Student: The target is the sensory transduction protein RegX3 from Actinomycetes.

Target sequence: MDLLIVEDDRSLAEVLTTQLTRNGHTVTHVTRGSDALLRHAEADAVLLDLGLEDGDGFEVIRRMRQLGDTPIIVVTARGDERSTVLSLRLGADDYLIKPVRLRELIARIDVVARRTLAANERSERVLAGSLRIELAARRVLSGDSEIALTKTEFDLLAFLAQHLGAAVSREQILDTIWGDAFATKSRAFDVHLVALRQKLAGLATITTMRGYGYRLEA

Starting minibinder: SFHFLQQIELDEEDFIHAAFPLARDRGLSFAELEAAADEYGRLREPDGELSPEARREFDRRLARYRP

The predicted pose of the binder on its target:
Amino acid sequence: MDLLIVEDDRSLAEVLTTQLTRNGHTVTHVTRGSDALLRHAEADAVLLDLGLEDGDGFEVIRRMRQLGDTPIIVVTARGDERSTVLSLRLGADDYLIKPVRLRELIARIDVVARRTLAANERSERVLAGSLRIELAARRVLSGDSEIALTKTEFDLLAFLAQHLGAAVSREQILDTIWGDAFATKSRAFDVHLVALRQKLAGLATITTMRGYGYRLEA
Amino acid sequence: SFHFLQQIELDEEDFIHAAFPLARDRGLSFAELEAAADEYGRLREPDGELSPEARREFDRRLARYRP
């Protein structure tokens, strides 16, 4: 895959480039957010450090999301809840706190970049509460109004909708959306679930099955 | 200049494969490479040292390393 690394530490970027190339990827490295904005459309995924020398990594996420849907994995030393939540709400697909295991990072890249919903094989609608979920068109409607979801919010809703009225385990969701049922599971999923619930408030219900998972109600 | 050891966790094989090309590109000495191996062991291994298998591979590469 074609990967864009946005990282101002050149030693780290060299190691990542070497190791990702050994794992079959083509890597482009930039140190500046402005260069990332010029190049991200050519990449299959972006690895972004928030601590950029030329500015605000959060603004880079926001601008990339305005320009397209290229997957964004944030890999940064900034571990505070505010930075994590803000990045994910701005449209990052995942947020990994340094130090990150190289093999885990590679697995995350593979899942995020090649994530394909079964919607390409299915042209069906799902009715949940007052929502109409068009899986193939990737649209969510309430009456005639479209509800704007991020890619990850839609993928989460679509997976629950494919199992409408049935409980889906937290591990199944993490495995399907992020390809990791374990170690980095909680922060990204929790943020996206909260955001999704807020956008669906009064229109559809996602029920928590304590100790197990979640259910989209019919 | 092995600051990346604090930023990304490598297993021993990945560390060895990353360390020698980086050292060659930077012209690092034998002593600097040994210091990197010591730091890796301290950060990542329970006993603070490379495993016997990894130490043998590191030493094999070091014997052929030319700054």

Tutor: Every structure and binding outcome here is a computed prediction, not a measurement.

Student: Binder loop residue L10 rests against target L102. Is L10F deleterious, neutral or advantageous?

Tutor: Deleterious, by prediction. No reliable pose emerges, so I can only suggest that the rigid ring fits less well than leucine. The start remains the current lead.

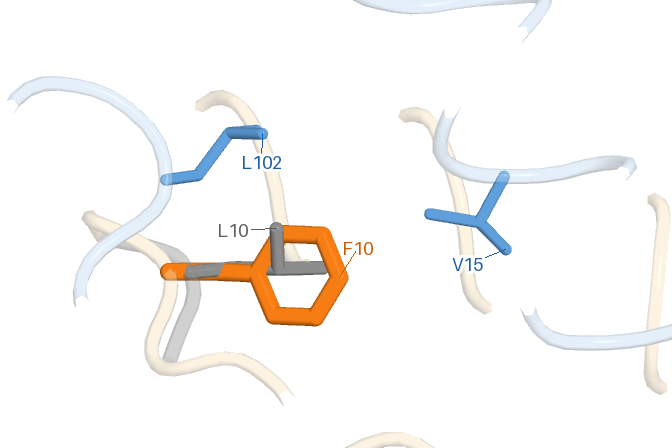
L10F near target V15 and L102, with the old side chain gray, the new one orange and target residues blue. The close-ups each come from a single predicted structure, whose polar contacts are dashed; a bond that most other predictions lack is treated as absent in the text.

Student: In the binder's second helix, D14 touches target L102 and forms a salt bridge with R103. Which way does D14E push binding?

Tutor: Upward, in the model, making this the current lead. The glutamate keeps L102 but trades the salt bridge for packing and a backbone hydrogen bond with target Q19. Its extra length may suit that gap while preserving the charge.

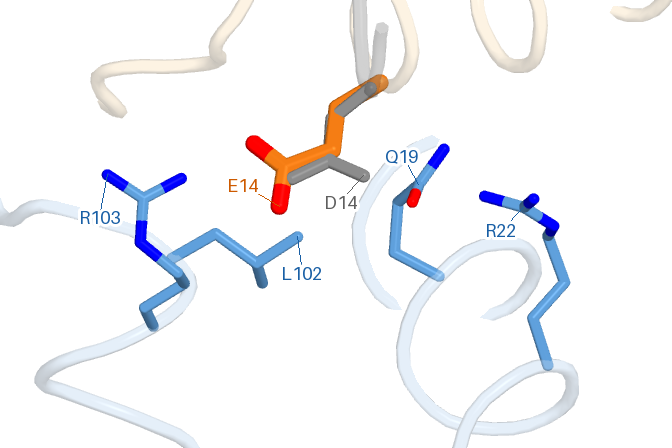
D14E with target Q19, R22, L102 and R103.

Student: Binder loop residue D11 pairs with target R103, and second-helix L22 touches target S11 and E14. Should I be worried or hopeful about D11A with L22P?

Tutor: Worried: predicted binding is far worse, with no dependable pose. Alanine cannot form the salt bridge and proline probably distorts the helix, but their effects cannot be separated.

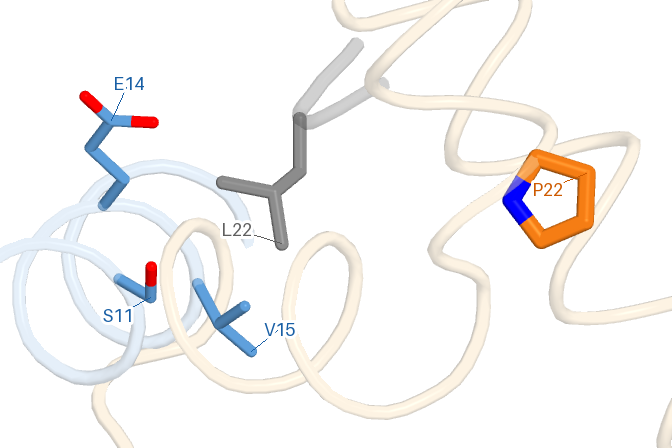
L22P, laid onto the earlier pose, with target S11, E14 and V15.

Student: Binder H17, in the second helix, leans on target R22. What's the verdict on H17Q?

Tutor: Neutral, as computed, so histidine stays. Glutamine hydrogen-bonds to R22, but binder E13 loses its salt bridge to that arginine, and binder E14 loses target Q19. The gain and losses may cancel.

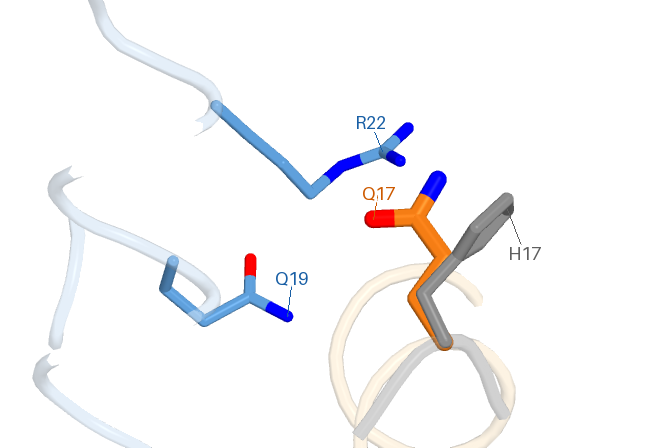
H17Q with target Q19 and R22.

Student: Binder loop residue E9 lies along target P99, V100 and R101, with a salt bridge to R101 and backbone-to-backbone hydrogen bonds to V100 and L102. Would E9L bind more weakly or more strongly?

Tutor: More weakly, the prediction says, and its placement is uncertain. Leucine cannot pair with arginine's charge, a plausible cost.

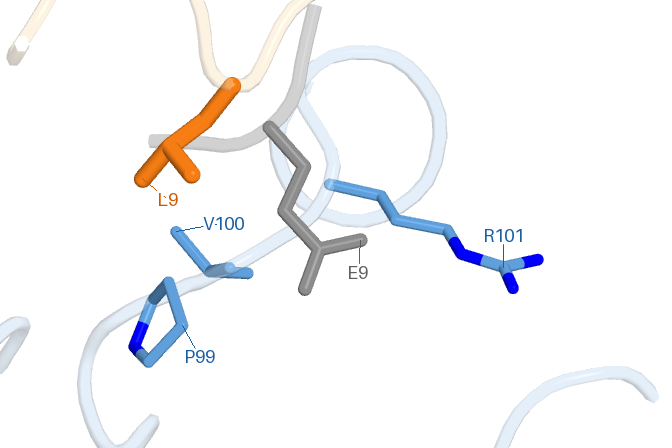
E9L, laid onto the earlier pose, with target P99, V100 and R101.

Student: Binder E14 meets target Q19 and L102. What's your best estimate for E14H?

Tutor: It greatly weakens binding, by this estimate, leaving no trustworthy pose. A mostly neutral ring may be a poor replacement for a flexible acid near the target's arginines.

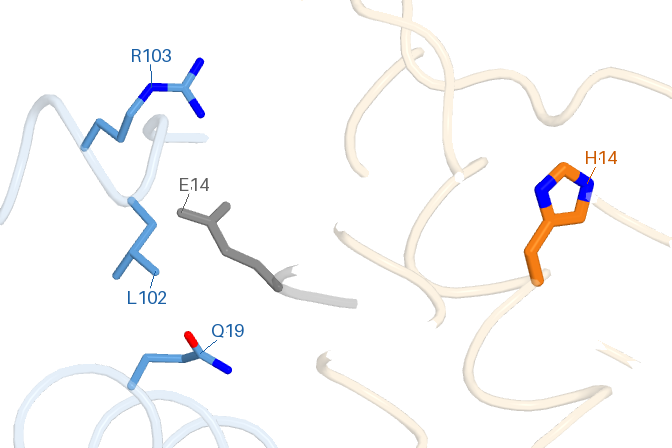
E14H, laid onto the earlier pose, with target Q19, L102 and R103.

Student: Back at binder E9, which runs along target P99 to L102, is E9T advantageous or deleterious?

Tutor: Severely deleterious in the prediction, with the pose unresolved. Like leucine, threonine removes the charge, and branching beside the backbone may also disturb the loop's pairing with the target.

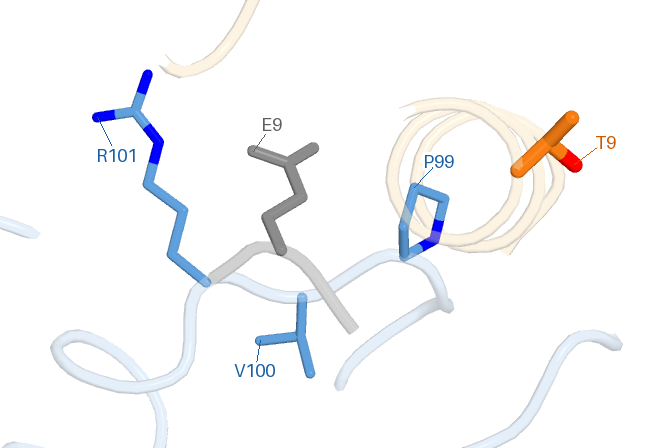
E9T, laid onto the earlier pose, with target P99, V100 and R101.

Student: In the binder's second helix, P21 has no lasting target contact, while L22 touches target S11 and E14. In which direction do P21V and L22F together push binding?

Tutor: Sharply upward, as modelled, and both enter the current lead. V21 reaches target T18, F22 keeps leucine's partners, and binder H17 gains a hydrogen bond to target R22. Binder E14 and A18 stop packing against target Q19 and V15, respectively. Removing proline may regularize the helix and the ring may cover more surface, but neither substitution can be credited alone.

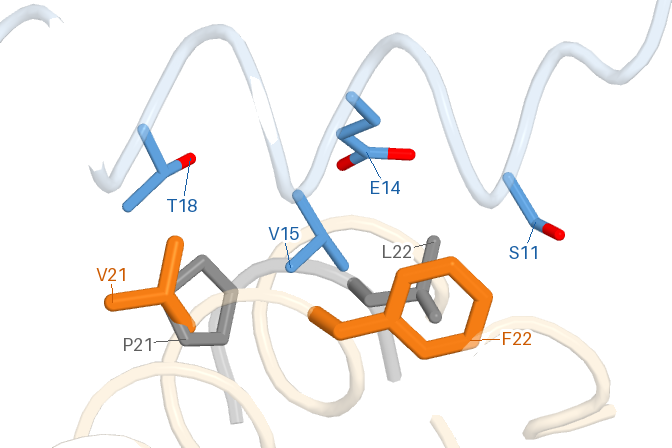
P21V and L22F with target S11, E14, V15 and T18.

Student: Binder loop residue I8 nestles among target L12, L16 and L102. Should I welcome I8M or worry about it?

Tutor: Worry, since binding is predicted to fall steeply. Methionine keeps those partners and adds target V100, so the contacts don't explain it. Perhaps this hydrophobic patch prefers isoleucine's stiffer, branched shape.

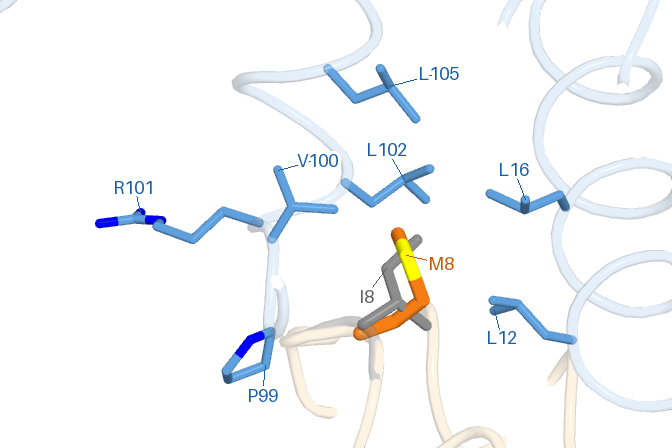
I8M with target L12, L16, P99, V100, R101, L102 and L105.

Student: Binder Q7, in the first helix, hydrogen-bonds to target D9 and K98, touches L12 and pairs backbones with V100. Binder E32, in the third helix, has no regular partner on the target. What's the verdict on Q7L with E32D?

Tutor: Very unfavourable, with much weaker predicted binding and no settled pose. Losing glutamine's side-chain hydrogen bonds is the likelier cause, though E32D could contribute.

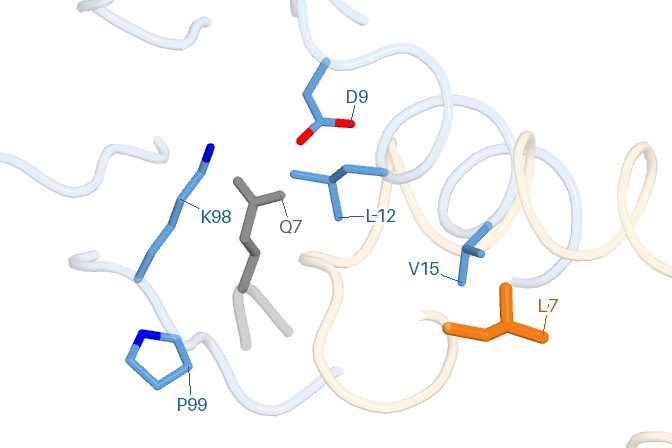
Q7L, laid onto the earlier pose, with target D9, L12, V15, K98 and P99.

Student: In the binder's first helix, F4 sits against target L12 and V15. Would F4W be weaker or stronger than the current lead?

Tutor: Stronger, by prediction, and it becomes the current lead. Tryptophan keeps both contacts and adds target S11, which also gains a hydrogen bond from binder R26. The broader ring probably covers this target helix better.

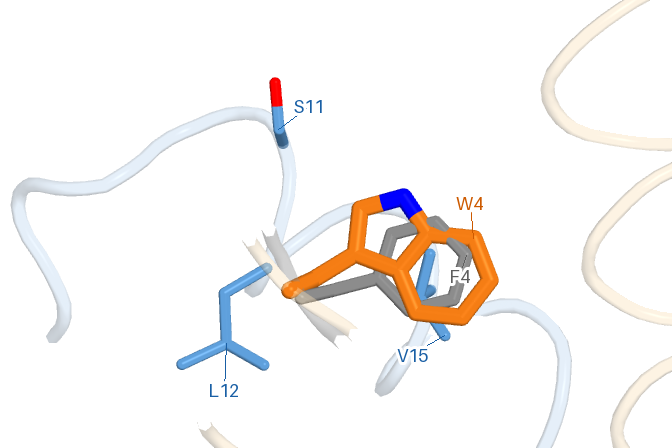
F4W with target S11, L12 and V15.

Student: Besides that bond to S11, binder R26 in the second helix forms a salt bridge with target E14. Would you estimate that R26E strengthens, weakens or preserves binding?

Tutor: Preserves it, by this estimate, and arginine stays. Both interactions disappear and the new acid sits near target E14's like charge, so the contacts don't account for the tie. Exposure to water might soften these effects.

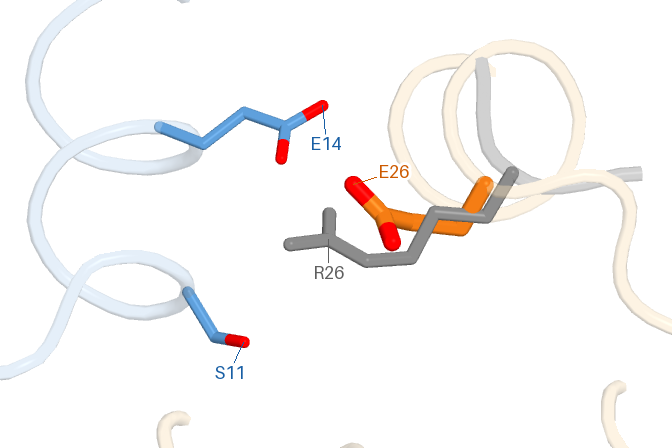
R26E with target S11 and E14.

Student: Binder L10 touches target L102, and binder H17 now hydrogen-bonds to target Q19 and R22. Is L10M with H17T deleterious, neutral or advantageous?

Tutor: Deleterious, as computed. Methionine still meets L102, but threonine only grazes R22. The links from binder E13 to target R22 and binder R26 to target S11 also vanish. Threonine's short reach may be responsible, but this design doesn't isolate it.

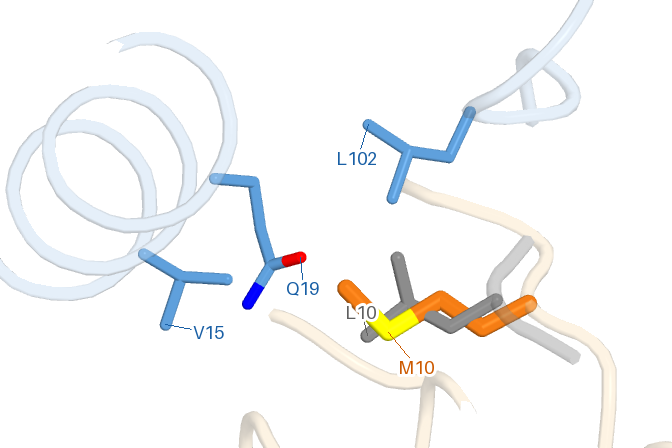
L10M with target V15, Q19 and L102.

Student: S1, at the binder's tip, makes no consistent target contact. Where does S1H push binding?

Tutor: Nowhere; predicted binding stays put, as does the current lead. Histidine finds no stable partner either, presumably being too far away.

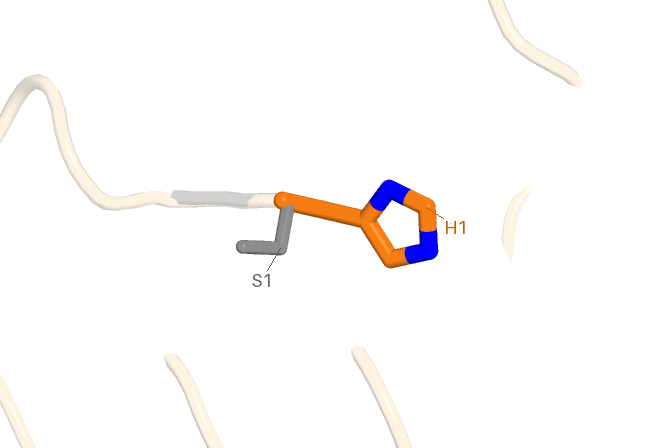
S1H, with no target residue close enough to draw.

Student: In the current lead, binder E14 touches only target L102. Should I be hopeful or worried about E14L?

Tutor: Worried: binding is expected to be far weaker. Leucine merely brushes target Q19, R22, L102 and R103. Binder E9 regains its salt bridge to target R101, but binder E13, V21 and R26 lose links to target R22, T18 and S11, respectively. As with histidine, losing the acid in these polar surroundings may be the cost.

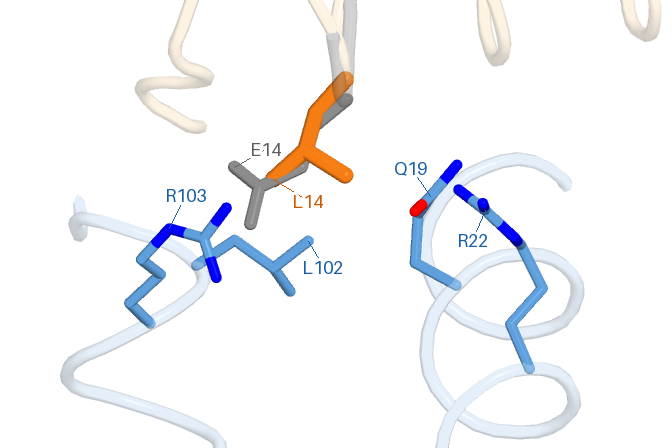
E14L with target Q19, R22, L102 and R103.

Student: Binder S51 lies in a loop with no sustained target contact. What's the verdict on S51P?

Tutor: Neutral, with predicted binding about unchanged, so it isn't carried forward. Proline also stays off the target, and this loop apparently accommodates it.

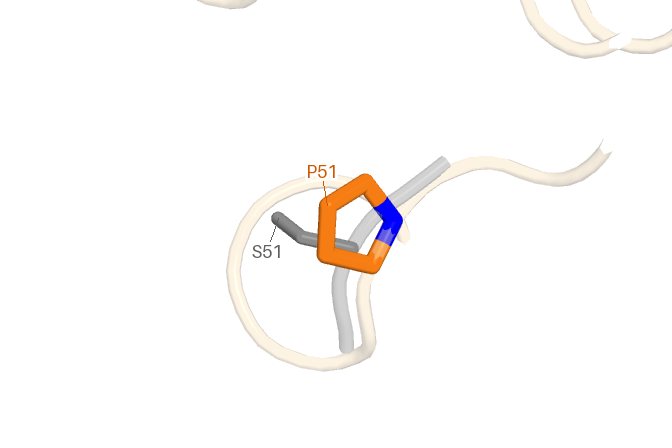
S51P, with no target residue close enough to draw.

Student: Binder A18, in the second helix, now rests on target Q19. Would A18G bind more weakly or more strongly?

Tutor: Probably neither; the predictions are roughly equal, and alanine stays. Glycine hardly reaches Q19, but binder L10 now packs there and binder E14 regains its backbone hydrogen bond to it, which may compensate.

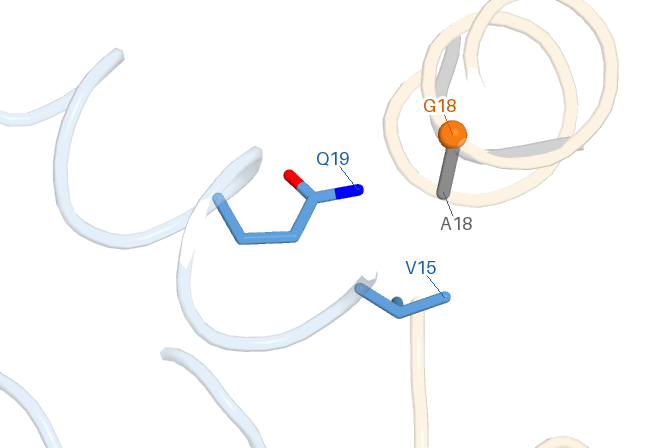
A18G with target V15 and Q19.

Student: Which design comes out best overall?

Tutor: The one carrying F4W, D14E, P21V and L22F. Its predicted binding is far better than the start's, and its interface is modelled with confidence.

Final sequence: SFHWLQQIELDEEEFIHAAFVFARDRGLSFAELEAAADEYGRLREPDGELSPEARREFDRRLARYRP

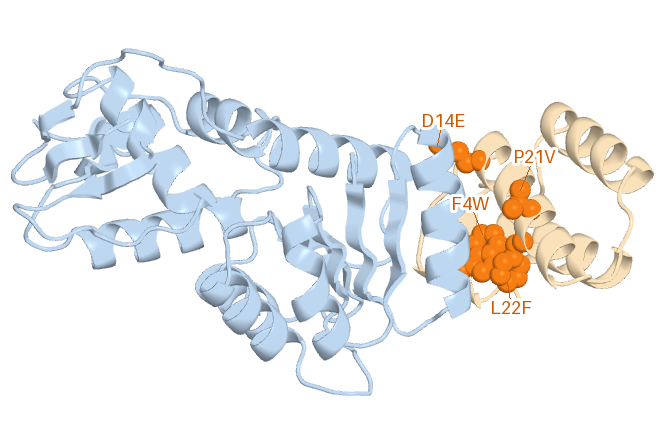
The final complex, with the target pale blue, the binder pale orange and side chains that differ from the start as orange spheres.

Student: So what does this target want from a binder?

Tutor: The predictions favor a binder segment that pairs backbones with target V100 and L102. Along it, they prefer polar Q7 for target D9 and K98, branched hydrophobic I8 among the target's leucines, acidic E9 beside target R101, and L10 against target L102.

Against the target helix running from S11 to R22, they favor a large aromatic at binder position 4, glutamate at 14 and a hydrogen-bonding residue with enough reach at 17. Valine at 21 and phenylalanine at 22 are favored as a pair.

They argue against methionine at binder position 8, leucine or threonine at 9, phenylalanine at 10, and histidine or leucine at 14. Q7L, D11A, H17T and L22P are also suspect, though each appears only alongside another substitution. Positions 1, 18, 26 and 51 tolerate the substitutions tried, so even a modelled salt bridge like binder R26's need not be essential.